The target is the PH domain of the probable serine/threonine-protein kinase pdkA from Dictyostelium discoideum.

Target sequence: VIYQGLVWKRKGFSIKKRQLILTDTPRLIYIDPKKMELKGEIPWSDSIKPKLKSNNNFVIKTPKRKYLLEDVAHNPQKWVDSIKSVILSS

Starting nanobody, numbered sequentially along the chain: EVQLVESGGGLVQPGGSLTLSCAASGFTFSDYDMAWYRQAPGKKRELVAAIYSDGTIDYMDSVKGRFTISRDNAKNSVYLQMNSLRAEDTAVYYCARIDKDIVHKISWGQGTLVTVSS

A model of the two together, with the target as the first chain:
Amino acid sequence: VIYQGLVWKRKGFSIKKRQLILTDTPRLIYIDPKKMELKGEIPWSDSIKPKLKSNNNFVIKTPKRKYLLEDVAHNPQKWVDSIKSVILSS
Amino acid sequence: EVQLVESGGGLVQPGGSLTLSCAASGFTFSDYDMAWYRQAPGKKRELVAAIYSDGTIDYMDSVKGRFTISRDNAKNSVYLQMNSLRAEDTAVYYCARIDKDIVHKISWGQGTLVTVSS
Repeated sequence: VIYQGLVWKRKGFSIKKRQLILTDTPRLIYIDPKKMELKGEIPWSDSIKPKLKSNNNFVIKTPKRKYLLEDVAHNPQKWVDSIKSVILSS
Repeated sequence: EVQLVESGGGLVQPGGSLTLSCAASGFTFSDYDMAWYRQAPGKKRELVAAIYSDGTIDYMDSVKGRFTISRDNAKNSVYLQMNSLRAEDTAVYYCARIDKDIVHKISWGQGTLVTVSS
């Protein structure tokens, strides 16, 4: 595990709290933090792009979709930097 | 500056019809998912209908078959056609834009009052 933490993740018109987990495999998986249950995965690709946004938000762009996230720990730059470091070592 | 201006609310008898309009400005309208919410006195604001930028539509169960959401991207407008109105539809209706970057941010209009009274 390279980095992990709680995020708010938008899914349509609803907002869900998720534990987001970055690995050096690489993978970005998210789980339900109450049930400790796998809920999904942000597909890794050669074109994956993290971007910082305002108000503790960041996005992860993939070829198929943009994932809209807010860092609960108020340090979204750490998410962006951690993902970029895995991109560079891939 | 994002602006959403609702119109078309009023007093109507049960079984009647109204058309609500929402004029949008200050953003690229066709790129955004849009919705109508409503808030009755003493209740939480609730989603009524949504129209996504890809044209997909969703309704709450109690309005399905009676309400129709639509959008006109050329006029930067969202509409809600409300038919077969009931007393429980009485509420302030809000046009909403879902932000693309900020998870918790919704941009709201000022609201338009719909009163259904027998």

All structures and binding outcomes here are computed predictions, not laboratory measurements.

## Trial 1: CDR1 and CDR3

With the starting nanobody as the template, what does D33N/I102Q/V103G do?

Result: The variant underperforms badly in silico. In the template, Asp33 rests against target Phe13, and Ile102 against target Ser54 and Asn57. Binder Val103 makes backbone hydrogen bonds to target Arg10 and Asn57 and nestles among Ile15, Leu68, Leu69 and Glu70. Glycine would remove that packing and loosen the backbone, but the variant has no reliable bound structure, and the three effects cannot be separated.

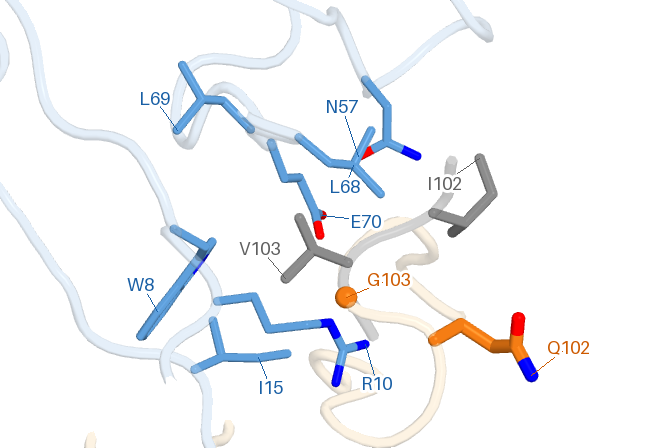
V103G and I102Q near target Arg10, Asn57 and Leu68, with old side chains gray, new ones orange and target residues blue. In every panel, a dashed line is a polar contact in that particular model; the text follows the consensus of the predictions, so the two can differ.

## Trial 2: Adjacent tyrosines

How does D101Y/I102Y fare?

Result: It greatly underperforms the template in silico and cannot be placed with confidence. Binder Asp101 forms salt bridges with target Lys53 and Lys66, which neutral tyrosine cannot replace. The second ring may also crowd target Ser54 and Asn57.

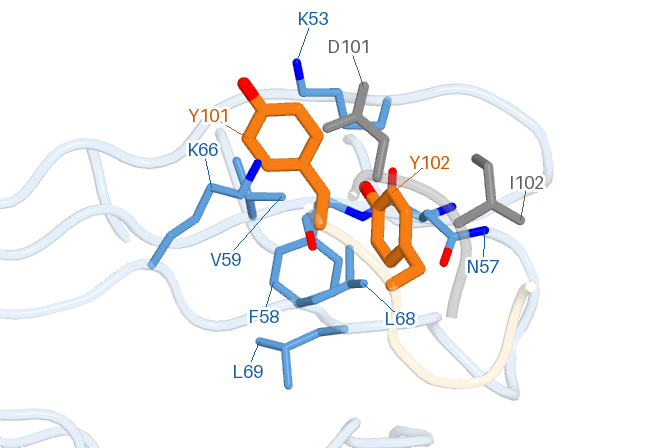
D101Y/I102Y laid onto the template's pose, near target Lys53, Asn57 and Lys66.

## Trial 3: CDR2 and CDR3

What follows from Y52F/K100N/V103S?

Result: In silico, this combination underperforms by a wide margin, with no dependable pose. The template's Tyr52 contacts target Phe13, and its Lys100 makes a backbone hydrogen bond to target Lys66. Small, polar serine plausibly fits target Ile15 and Leu68 less well than valine does, though any of the three mutations could contribute.

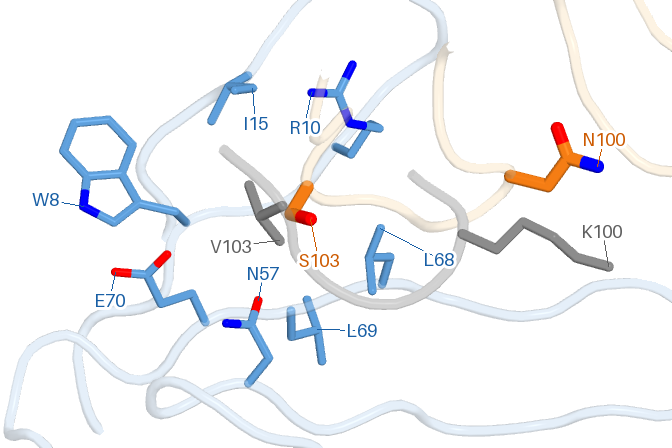
V103S and K100N overlaid on the template's pose, with target Ile15, Asn57 and Leu68.

## Trial 4: Position 100

What does K100Y do alone?

Result: It underperforms severely in silico, leaving the binding mode uncertain. The backbone hydrogen bond to target Lys66 does not explain this, since tyrosine has the same backbone atoms. Perhaps the ring disturbs the loop's shape.

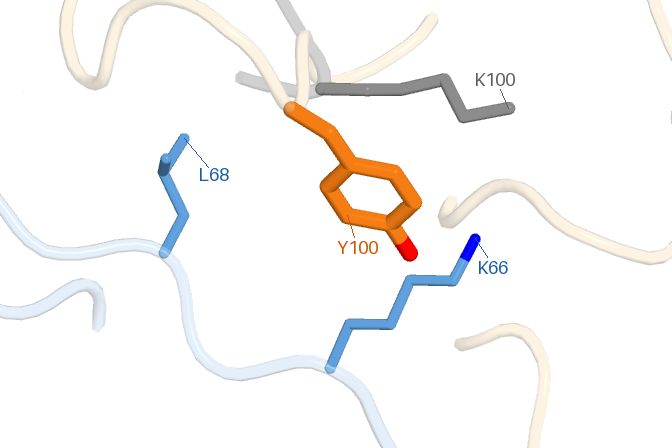
K100Y beside target Lys66 and Leu68.

## Trial 5: Three aromatic residues

How does D101Y/I102Y/H104F compare with the template?

Result: The template far outperforms it in silico, and no convincing complex emerges. Binder His104 lies against target Trp8 and Ile15 and hydrogen-bonds to Glu70. Phenylalanine cannot make that bond, but its own cost is unclear because the tyrosine pair already fares so poorly.

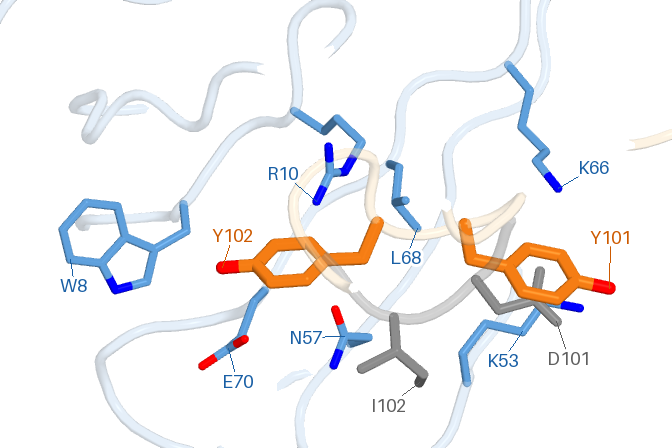
D101Y and I102Y superimposed on the template's pose, near target Lys53, Asn57 and Lys66.

## Trial 6: Positions 52 and 106

What is the effect of Y52V/I106F?

Result: This pair outperforms the template in silico and is carried forward. Binder Val52 still contacts target Phe13, which gains binder Asp58 as a neighbor and loses Ala35. Binder Ile106 has no consistent contact, whereas Phe106 grazes target Arg10 and Ile15. Either the repacking or the ring's longer reach could be responsible.

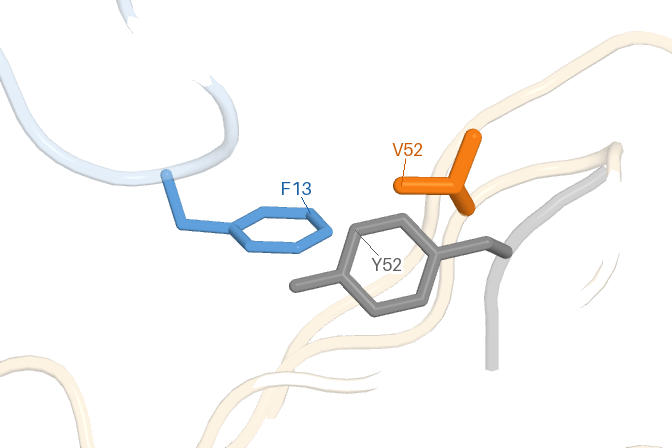
Y52V next to target Phe13.

## Trial 7: Position 102

How does the new template respond to I102N?

Result: The mutant underperforms sharply in silico and has no trustworthy pose. Although target Ser54 and Asn57 are polar, a polar side chain of similar size does not substitute for binder Ile102. Its branched, nonpolar shape probably matters for packing or for holding the loop.

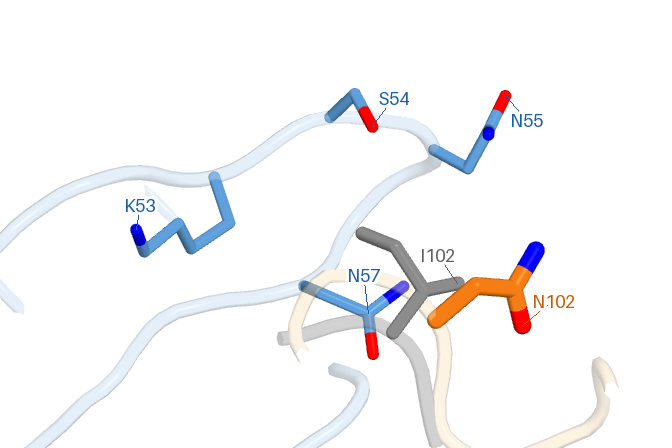
I102N near target Ser54, Asn55 and Asn57.

## Trial 8: Position 101

What happens with D101Y by itself?

Result: It underperforms in silico. Binder Tyr101 still leans on target Lys53, but the aspartate's salt bridges to Lys53 and Lys66 are gone. Packing apparently cannot make up for a negative charge beside these lysines.

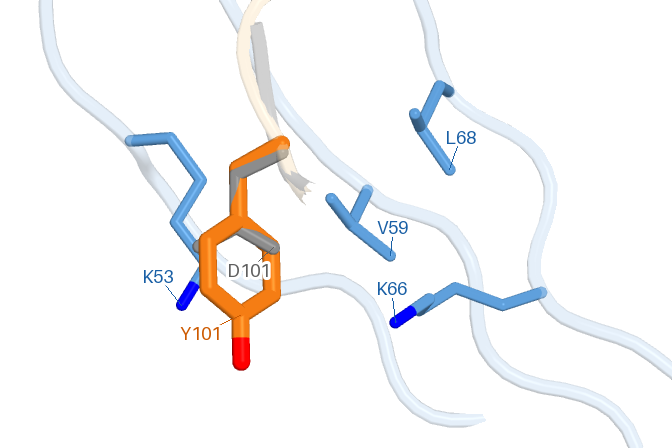
D101Y with target Lys53, Val59 and Lys66.

## Trial 9: Positions 52 and 100

Where does V52E/K100L rank?

Result: It underperforms heavily in silico, with no well-defined placement. Glutamate brings a charge toward the nonpolar ring of target Phe13, which may be costly. Leucine alters the residue whose backbone bonds to target Lys66, a position already sensitive to tyrosine. Either could explain the loss.

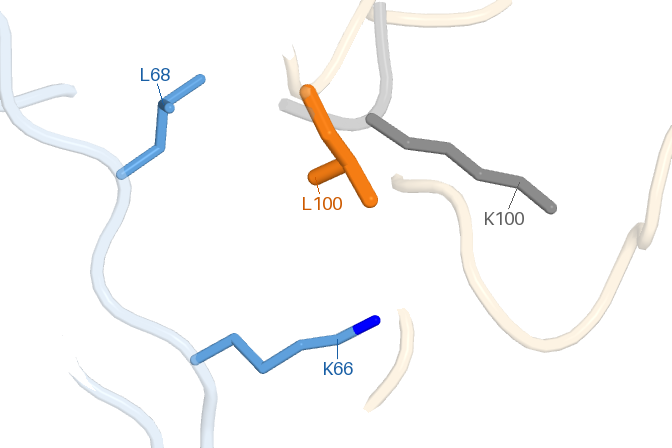
K100L alongside target Lys66 and Leu68.

## Trial 10: Positions 102 and 103

What comes of I102S/V103I?

Result: In silico the variant greatly underperforms, and its pose is unresolved. Serine gives up the nonpolar bulk of binder Ile102, echoing I102N. Isoleucine might overfill the space that binder Val103 occupies by target Ile15 and Leu68, but it is not tested alone.

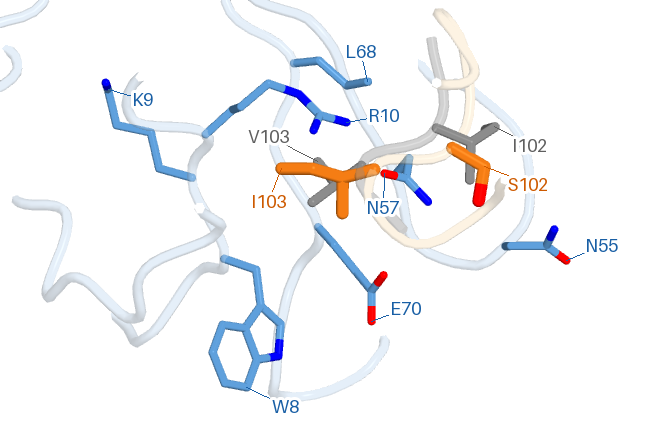
V103I and I102S among target Arg10, Asn57, Leu68 and Glu70.

## Trial 11: Positions 52 and 101

How does V52E/D101Y perform?

Result: It underperforms by a large margin in silico. D101Y alone loses the salt bridges to target Lys53 and Lys66 yet keeps a defined pose, which this pair lacks. That points to an added penalty from binder Glu52, plausibly from placing a charge against target Phe13.

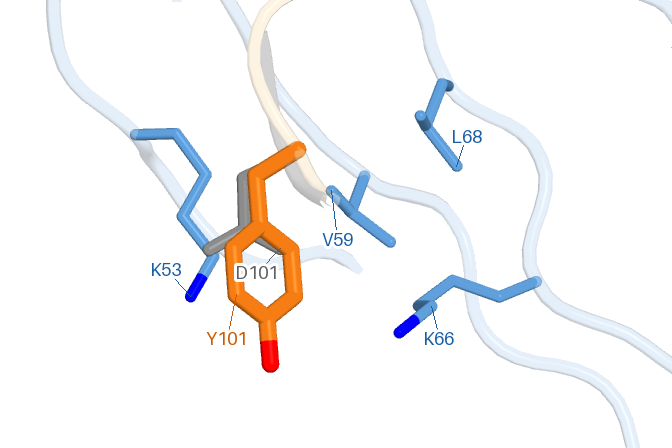
D101Y near target Lys53, Lys66 and Leu68.

## Trial 12: Position 105

What does K105R change?

Result: The variant roughly matches the template in silico and is not adopted. Binder Lys105 has no lasting target contact, and arginine only brushes target Ser54 and Asn55. Keeping the same charge at the interface's edge seems to matter little.

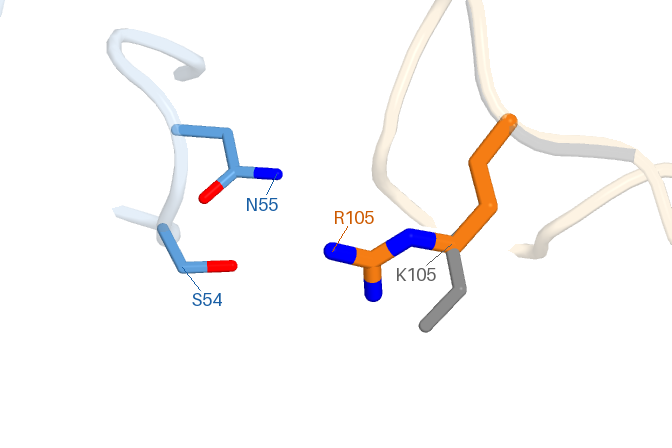
K105R beside target Ser54 and Asn55.

## Trial 13: Positions 101 and 102

How does D101Y/I102Y fare now that the template carries Y52V/I106F?

Result: Again it underperforms badly in silico, without a credible bound structure. The drop exceeds that of D101Y alone, suggesting that binder Tyr102 fits poorly near target Asn57 and compounds the loss of the salt bridges.

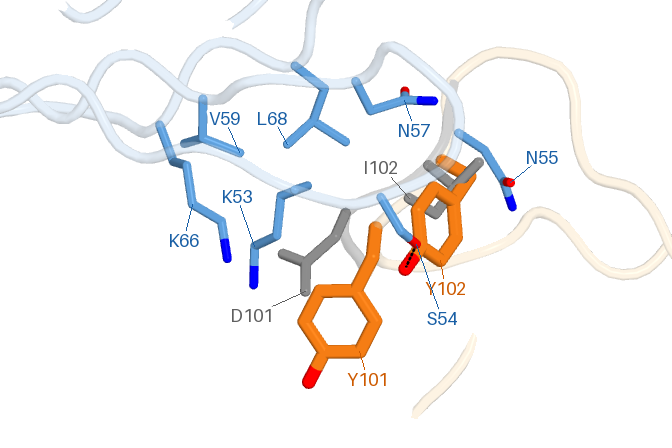
I102Y and D101Y with target Lys53, Ser54, Asn57 and Lys66.

## Trial 14: Position 34

What is the outcome of M34E?

Result: It performs about level in silico, so the template stays. Methionine and glutamate alike only skim target Phe13. Binder Asp33, Ala35 and Tyr37 gain contact with that ring while Asp58 loses it, a rearrangement with no evident net benefit.

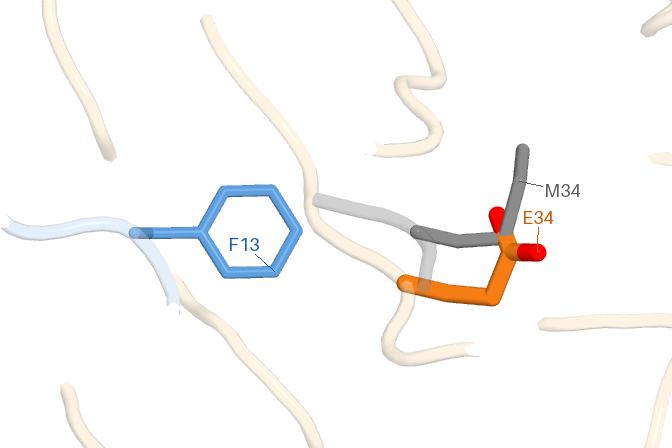
M34E near target Phe13.

## Trial 15: Position 98

What does I98D do?

Result: The mutant outperforms in silico and becomes the template. Binder Ile98 simply lies against target Arg10 and Phe13, whereas aspartate keeps the Phe13 contact and forms a salt bridge with Arg10. Binder Asp33, Ala35 and Tyr37 also replace Asp58 around target Phe13. Since M34E produces that same shift without a gain, the salt bridge is the likelier cause.

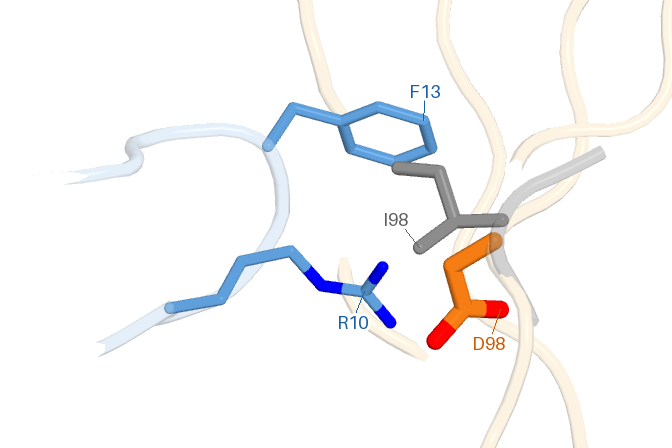
I98D with target Arg10 and Phe13.

## Trial 16: The ends of CDR3

How does R97T/D98Y/F106Y compare with this template?

Result: Together the mutations outperform it in silico, and all are kept. Binder Tyr98 trades the salt bridge for packing against target Arg10, Gly12 and Phe13. Binder Phe106 by now sits against target Arg10, Phe13 and Ile15; tyrosine retains these contacts and adds hydrogen bonds to Arg10 and the Phe13 backbone. Binder Thr97, like the arginine before it, scarcely reaches target Phe13.

Elsewhere, binder Leu47 loses contact with target Phe13, and binder Asp99 and Ile102 lose backbone hydrogen bonds to target Arg10. The added ring and hydroxyl plausibly outweigh these losses, but no single mutation can be credited.

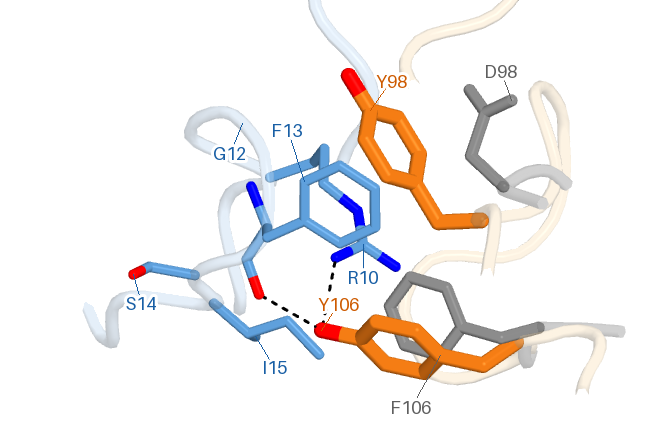
F106Y and D98Y against target Arg10, Gly12, Phe13 and Ile15.

## What the predictions favor

The best design of the series carries Y52V/R97T/I98Y/I106Y relative to the start, which it far outperforms in silico, and its interface is modelled with confidence.

Final sequence: EVQLVESGGGLVQPGGSLTLSCAASGFTFSDYDMAWYRQAPGKKRELVAAIVSDGTIDYMDSVKGRFTISRDNAKNSVYLQMNSLRAEDTAVYYCATYDKDIVHKYSWGQGTLVTVSS

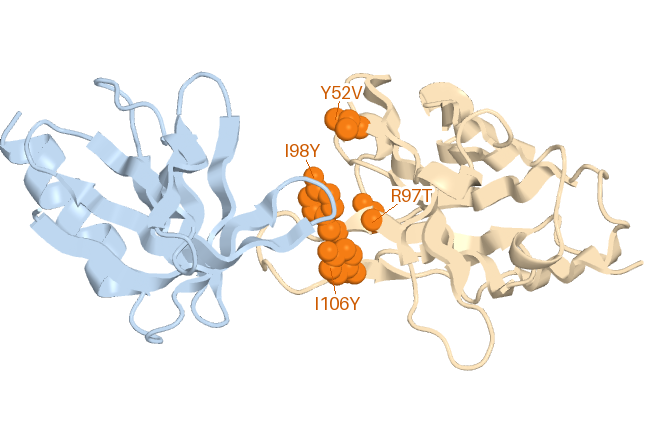
The final complex, with the target pale blue, the binder pale orange and side chains that differ from the start as orange spheres.

The predictions favor a binder that surrounds target Phe13 while laying CDR3 against the nearby strands. Binder Asp33, Ala35, Tyr37 and Ala50 enclose that ring, and tyrosines at 98 and 106 engage both it and target Arg10. Aspartate at 98 is also preferred to isoleucine, probably for its pairing with that arginine. Valine at 52 and threonine at 97 are accommodated, though neither is tested alone.

Along the strands, the favored binder keeps Lys100 and an acidic Asp101 by target Lys66 and Lys53, a branched, nonpolar Ile102 by target Asn57, a compact Val103 by target Ile15 and Leu68, and His104 to hydrogen-bond with target Glu70. Single mutations support the choices at 100 to 102, while those at 103 and 104 rest on contacts and combined mutations. In the binder, the predictions argue against glutamate at 52, tyrosine at 100 to 102, polar replacements for Ile102 and, more tentatively, any resizing of Val103.